Mutations in an antibody Fv designed against YdeE

The target, the predicted transcriptional regulator YdeE from Bacillota: MNTAITEKHIYGKRVRTNNQNTDAILNLWEEFLRLDLKGDVYGVYTNYESDFTGDYDLYIGTEEKLVEESNVIIPAGNYHVVEVDHNDPKGVFNAWVDIWNSDIKRAYKTDFEFYSKDGSIKIFLSVE

The starting Fv, numbered sequentially along each chain: VH: QVQLQQSGPRLVRPSQTLSLTCAISGDSGNPPLAQNSWIRQSPSRGLEWLGRTFIVSFGFNDYAVSVKSRITVNPDTSRNQFTLQLNSVTPEDTALYYCARQERISEDEPFTPLKYWGQGTLVTVSS VL: QSALTQPASVSGSPGQSITISCTGTSSDDGDYDPENWYQQHPDKAPKVLLYEVSKRPSGVSSRFSGSKSGNTASLTISGLQAEDQADYHCSSYLSSFYYVFGGGTKLTVL

Predicted starting complex, target first:
Amino acid sequence: MNTAITEKHIYGKRVRTNNQNTDAILNLWEEFLRLDLKGDVYGVYTNYESDFTGDYDLYIGTEEKLVEESNVIIPAGNYHVVEVDHNDPKGVFNAWVDIWNSDIKRAYKTDFEFYSKDGSIKIFLSVE
Amino acid sequence: QVQLQQSGPRLVRPSQTLSLTCAISGDSGNPPLAQNSWIRQSPSRGLEWLGRTFIVSFGFNDYAVSVKSRITVNPDTSRNQFTLQLNSVTPEDTALYYCARQERISEDEPFTPLKYWGQGTLVTVSS
Amino acid sequence: QSALTQPASVSGSPGQSITISCTGTSSDDGDYDPENWYQQHPDKAPKVLLYEVSKRPSGVSSRFSGSKSGNTASLTISGLQAEDQADYHCSSYLSSFYYVFGGGTKLTVL
């Protein structure tokens, strides 16, 4: 399912990593979660070296300017939306595995996970 | 203000699965990134942290080594609750079980203790 | 066996000061550095008493103070009162962000 997204400015923390270095990803999340911010949270993947097998930047943050270490823009555009089972502790990971095994024509521009304060989790993929 | 209310059985037979539920109410609710934990207490081991909810990219559960092979802590954000499942219990799992929520002690401090606790559920594992 | 060692019990009379110690150890999982204290009255859940060694949450009496020397934290209760009779648990964060508790200390007020 595709949806139109307006431009968003995300303020947070950043790491350059890849899917083989999961410790870097988890350490960034742990650093961010100790701040205990109450609003919507974004995990933003961008600046891909290539595809899901290569390096990228990961930003974790909020639309409010509460953490000023790094920032990123989610460009306006159409995104392919993947629903996450937020009642499964591995829901986000399983959704990514499904995406990697799919025929979705990903653009590898800017993709993001959206953690809503109302309980839902979604993944938004840039597409060709 | 957050309030935690526990429910679940008081008696479980050996080899079965112990299941407990913690209902969460109050201003913060139970968003997906909330850090909710289970803790148990016995005379021989004192307080023992068991694990927490952790649902993020590439997230893998944070569980105490002593129970890691038998435990699942599941979020249930649609019902404002989270659950504990402890498989293959033995009488050594007899304990008073608590749920708890990590929250910042104040807005000025990046410290998140186990601030809110449920009322406790005494679970006996016996034939 | 806890990686944080506390005495099993301490006692004192009203008006006295008492101190409860908590000593951490090193393990393959990381260093145990006691920093927090929880108070637990009978049949009640623990509540945060001190954090970051010596800081008090709002509503905790200044009669409770904390200090640390090396890997040993100390909780001191001055002007002991009957209501202070409770269990006291120290706790630590591991480098992998797990909680650990000491074995607990039962305080008796005589």

All structures and binding outcomes described here were predicted by computation, and none was measured.

1. The first candidate put glutamine in place of heavy Val56 and phenylalanine in place of heavy Ser57, both in CDR-H2. Predicted binding fell far below that of the starting design. The valine had rested against target Trp29, while the serine had hydrogen-bonded to target Trp29, Tyr45, Glu113 and Tyr115. A phenyl ring cannot replace a hydroxyl's bonds, but the candidate could not be placed reliably on the target, so its contacts were unknown.

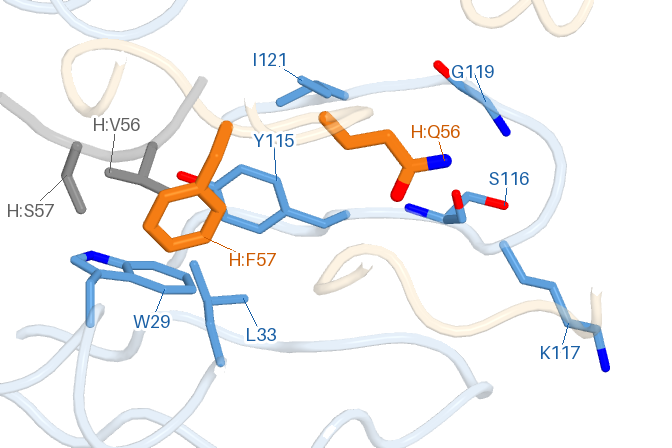
Heavy Gln56 and Phe57 laid onto the earlier pose near target Trp29 and Tyr115, with old side chains gray, new ones orange and target residues blue. Throughout, dashed lines are the polar contacts of just the one model drawn; only those that persist from model to model count as bonds in the text.

2. Valine in place of heavy Leu33 and tryptophan in place of heavy Gln35, in CDR-H1, gave a large predicted loss. The leucine had lain against target Trp29, Leu33, Val41 and Tyr115, and the glutamine had hydrogen-bonded to the backbone of target Leu33. No dependable complex emerged. Valine may have underfilled the hydrophobic patch, or tryptophan may have crowded its edge.

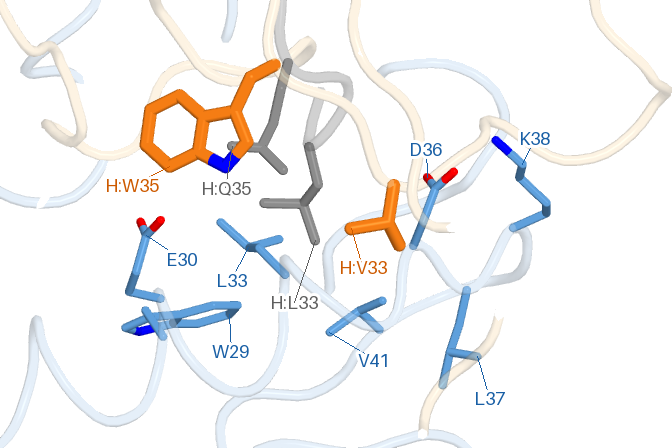
Heavy Val33 and Trp35 laid onto the earlier pose near target Trp29, Leu33 and Val41.

3. With methionine in place of heavy Ile55 and valine in place of heavy Ser57, predicted binding was sharply reduced. The isoleucine, also in CDR-H2, had touched target His86, Pro89 and Ile121. The new binding mode was uncertain. Valine's lack of a hydroxyl for the serine's polar partners was a plausible cause, although the methionine could have contributed.

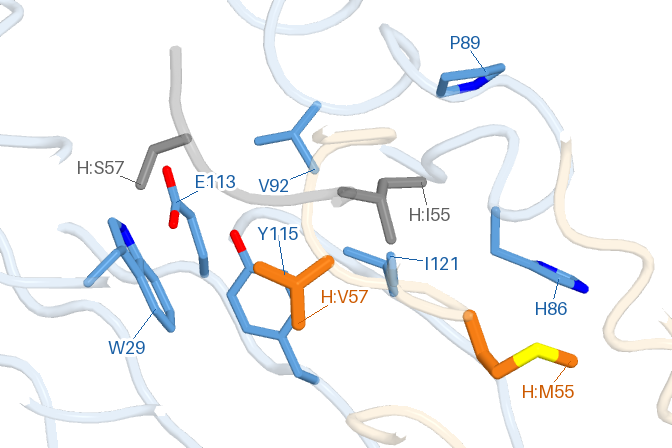
Heavy Met55 and Val57 laid onto the earlier pose near target Trp29, Pro89 and Glu113.

4. Serine in place of heavy Arg52 came with tryptophan in place of heavy Ser57, and this CDR-H2 pair produced a large predicted loss. The arginine had formed a salt bridge with target Glu30, which serine could not supply, and the candidate had no trustworthy bound structure. Phenylalanine, valine and tryptophan at heavy position 57 had now all accompanied large losses, suggesting a need for a small polar residue, though none was tested alone.

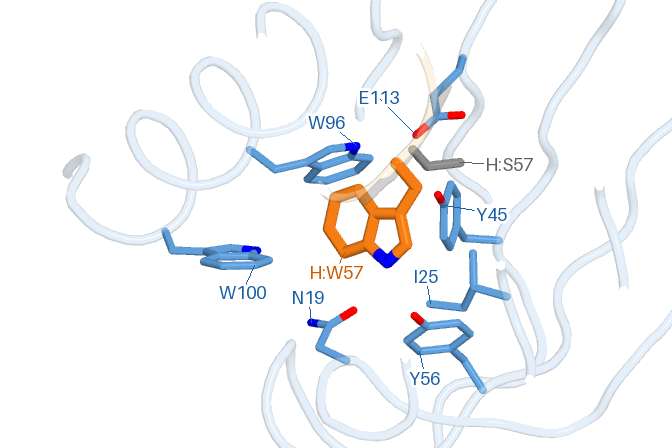
Tryptophan in place of heavy Ser57, with target Tyr45, Trp96, Trp100 and Glu113.

5. Glutamate in place of heavy Pro110, in CDR-H3, left predicted binding essentially unchanged. The proline had only grazed target Arg34, whereas the glutamate leaned on target Leu35, as heavy Arg104 now did too. Heavy Ser57 lost its hydrogen bond to target Trp29, so these shifts may have cancelled. The starting design remained the best design so far.

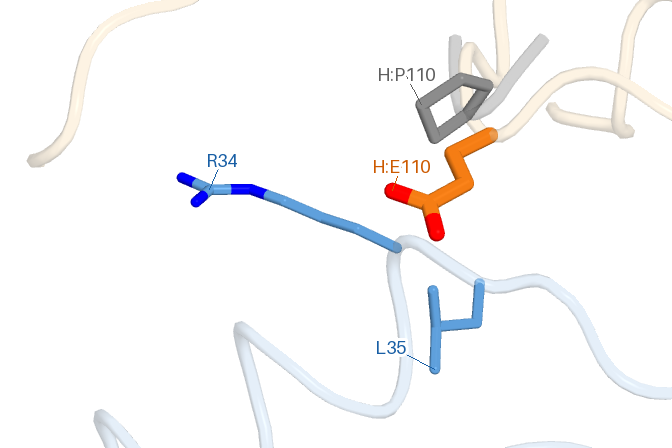
Glutamate in place of heavy Pro110, beside target Arg34 and Leu35.

6. Alanine in place of heavy Pro32, in CDR-H1, and glycine in place of heavy Phe60, in CDR-H2, gave a predicted gain. The alanine kept the proline's contacts with target Gly119 and Ile121 and added Tyr115. Nearby, heavy Asn30 gained hydrogen bonds to the target backbone at Leu37, Gly39 and Tyr115, although heavy Pro31 left target Lys117 and heavy Thr77 lost its bonds to target His86 and Asn87. Heavy position 60 only skimmed the target before and after. Removing the rigid proline may have let CDR-H1 settle closer, but neither mutation was isolated. Both were carried forward.

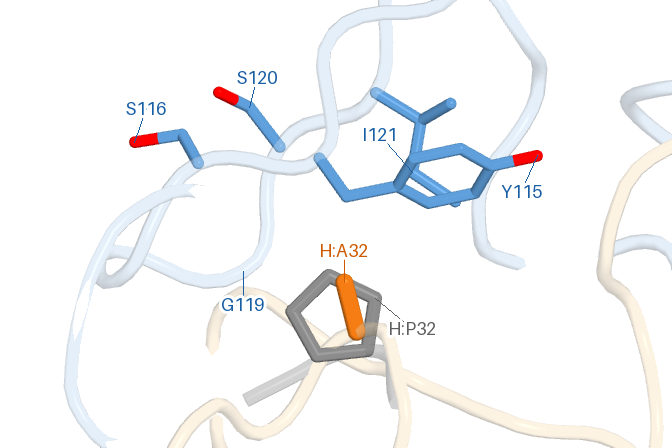
Alanine in place of heavy Pro32, with target Tyr115, Gly119 and Ile121.

7. The next candidate had tryptophan in place of heavy Leu33. Against the best design so far, predicted binding was greatly reduced. The indole kept contact with target Trp29, Leu33 and Val41 but exchanged Tyr115 for Phe32. Heavy Asn30 moved its backbone bond from target Leu37 to Lys38, and heavy Ala32 lost target Gly119. The larger ring probably displaced the loop from a patch that leucine already fitted.

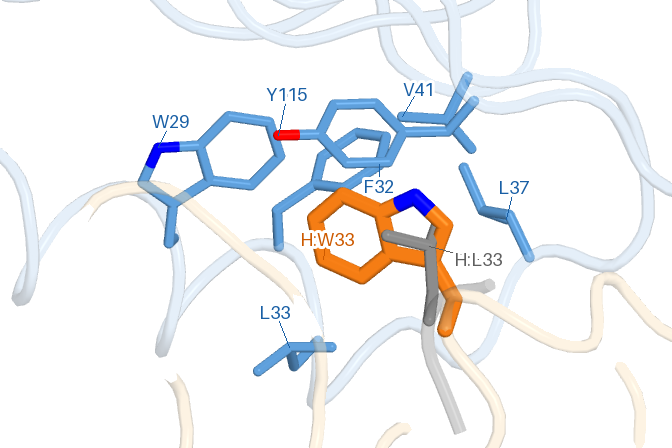
Tryptophan in place of heavy Leu33, among target Trp29, Phe32, Leu33 and Val41.

8. With glycine in place of light Tyr93, in CDR-L3, predicted binding improved. The tyrosine had merely brushed target Glu30 and Arg34, and the glycine made no lasting contact. Elsewhere, heavy Arg104 gained a salt bridge with target Asp36, and heavy Thr77 regained its backbone hydrogen bond to target Asn87. Less favorably, heavy Asp27 approached the like-charged target Asp36, and heavy Val56 lost target Tyr115. The benefit seemed indirect, perhaps because removing a bulky peripheral ring let the heavy chain adjust. This candidate became the best design so far.

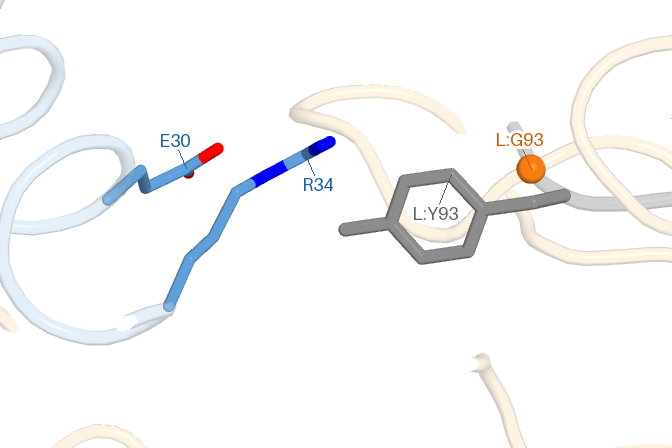
Glycine in place of light Tyr93, near target Glu30 and Arg34.

9. Leucine in place of both heavy Ile55 and heavy Thr112 reduced predicted binding. Heavy position 55 still touched target Pro89, and the new CDR-H3 leucine reached target Arg34, where the threonine had lacked a consistent partner. However, heavy Arg104 lost its salt bridge with target Asp36, and heavy Gln35 came away from target Leu33. The added packing apparently did not repay those losses.

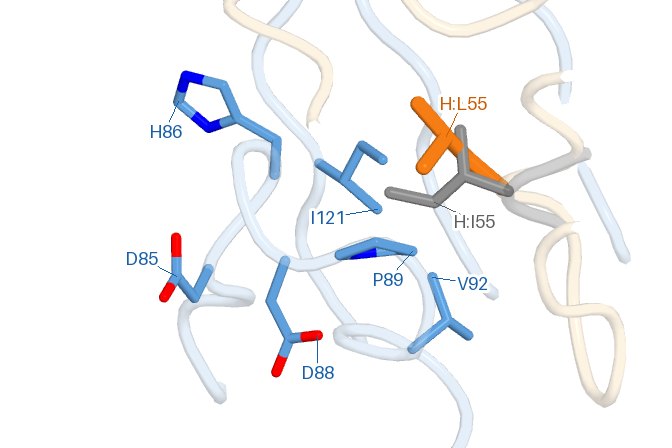
Leucine in place of heavy Ile55, with target His86, Pro89 and Val92.

10. Leucine in place of heavy Val56 and asparagine in place of heavy Ile105, in CDR-H3, brought a predicted loss. The leucine kept target Trp29 and added Val92, but neighboring heavy Ser57 lost its hydrogen bonds to target Trp29 and Tyr45. The asparagine preserved the backbone bonds to target Arg34 and Asp36 while giving up the isoleucine's packing against Arg34 and Leu35. Either the disturbed serine or the missing nonpolar surface could have been responsible.

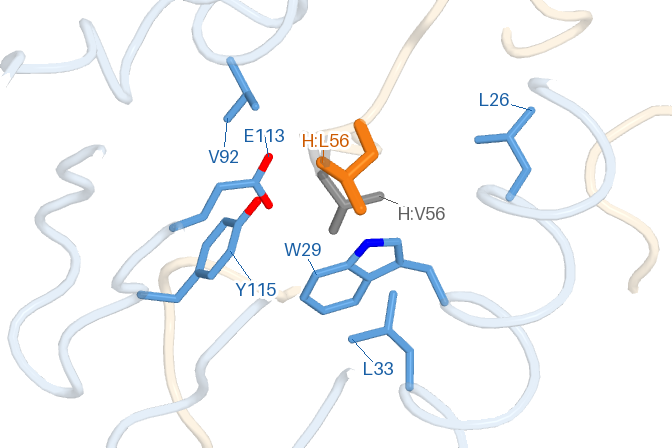
Leucine in place of heavy Val56, with target Trp29, Val92 and Tyr115.

11. When leucine stood in place of heavy Phe54, in CDR-H2, predicted binding was reduced. The ring had spanned target Leu26, Glu30 and Leu33 along one helix face, whereas leucine made only glancing contact with target Leu33 and Pro89. Heavy Thr77 also lost its bond to target Asn87. Hydrophobicity alone seemed insufficient without the breadth of the ring.

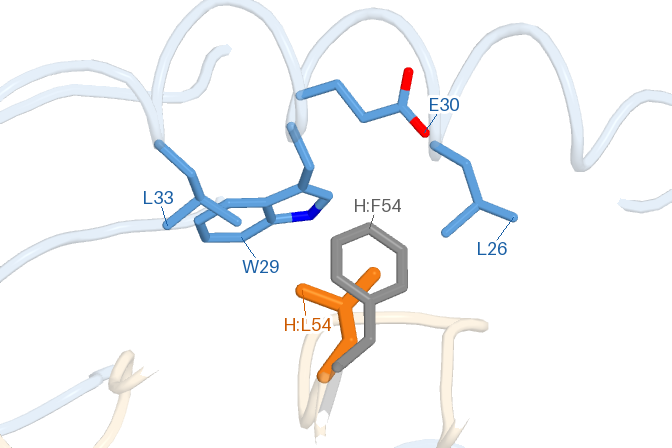
Leucine in place of heavy Phe54, beside target Leu26, Glu30 and Leu33.

12. Serine in place of heavy Phe58, in CDR-H2, caused a large predicted loss. The phenylalanine had nestled among target Thr22, Ile25, Phe93, Trp96 and Trp100, and serine reached only Thr22 and Ile25. Because this mutation came alone, it pointed clearly to the value of the ring, most likely through burial against the target's aromatic cluster.

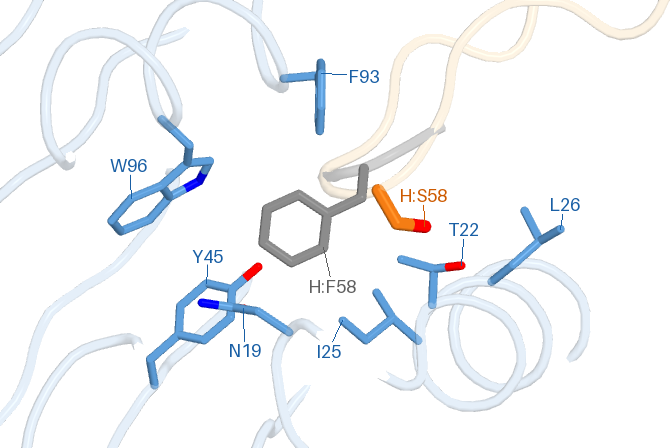
Serine in place of heavy Phe58, with target Thr22, Ile25, Phe93 and Trp96.

13. Leucine in place of heavy Ile55, now paired with alanine in place of heavy Val56, reduced predicted binding greatly. The local contacts did little to explain this: the leucine still met target Pro89, and the alanine touched target Trp29 and Tyr115. Farther away, heavy Arg52 lost its salt bridge with target Glu30, and heavy Asn30 lost its bond to the backbone of target Ser116. The pair may have shifted how the loops sat.

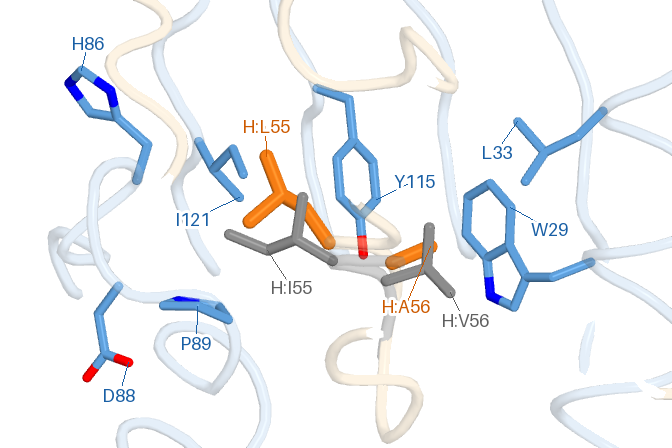
Heavy Leu55 and Ala56 in place of isoleucine and valine, near target Trp29, Pro89 and Tyr115.

14. Threonine in place of heavy Asn30 and asparagine in place of heavy Ala32 led to a large predicted loss. Heavy Asn30 had hydrogen-bonded to the target backbone at Leu37, Gly39, Tyr115 and Ser116, and threonine retained only Gly39. Heavy Asn32 bonded to the backbone of target Gly119 and kept Ile121 but no longer packed against Tyr115. Threonine probably lacked the amide's reach, though added bulk at heavy position 32 may also have mattered.

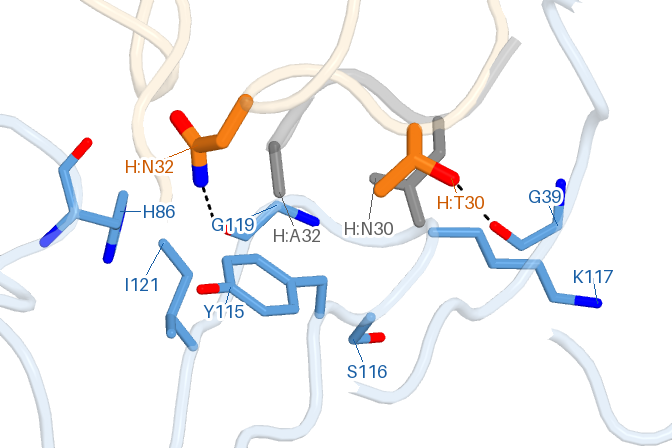
Heavy Thr30 and Asn32 in place of asparagine and alanine, near target Gly39, Tyr115 and Gly119.

The best design overall was candidate 8, carrying alanine in place of heavy Pro32 and glycine in place of both heavy Phe60 and light Tyr93. Its interface was modelled with confidence, and its predicted binding was greatly improved over the start.

Its sequence: VH: QVQLQQSGPRLVRPSQTLSLTCAISGDSGNPALAQNSWIRQSPSRGLEWLGRTFIVSFGGNDYAVSVKSRITVNPDTSRNQFTLQLNSVTPEDTALYYCARQERISEDEPFTPLKYWGQGTLVTVSS VL: QSALTQPASVSGSPGQSITISCTGTSSDDGDYDPENWYQQHPDKAPKVLLYEVSKRPSGVSSRFSGSKSGNTASLTISGLQAEDQADYHCSSGLSSFYYVFGGGTKLTVL

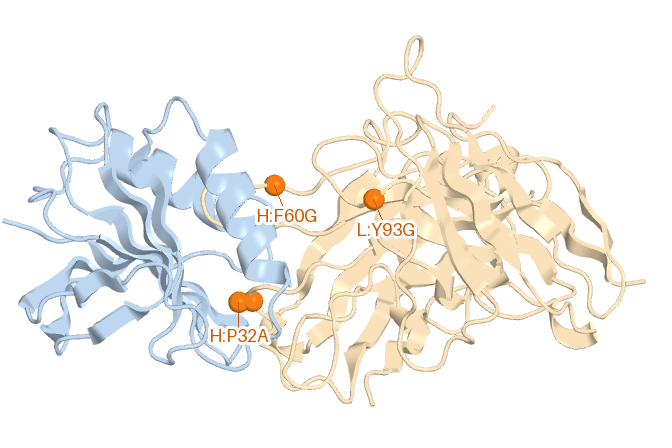
The whole final complex, with the target pale blue, the binder pale orange and the side chains that differ from the start as orange spheres.

The predictions favored an interface carried mainly by the heavy chain. Single mutations gave the clearest preferences: phenylalanine at heavy 58 for the target's aromatic cluster, phenylalanine at heavy 54 along the helix, and a medium-sized leucine at heavy 33. Paired mutations suggested, less firmly, a small hydrogen-bonding serine at heavy 57, isoleucine and valine at heavy 55 and 56, asparagine at heavy 30 to reach the target backbone, a compact alanine at heavy 32, and a nonpolar isoleucine at heavy 105. Arginines at heavy 52 and 104 complemented target Glu30 and Asp36. At the rim, glycine was preferred to tyrosine at light 93 and was accommodated at heavy 60. The predictions disfavored shrinking the central aromatic rings, putting bulky residues at heavy 33 or 57, and adding hydrophobic contact at the expense of existing hydrogen bonds and salt bridges.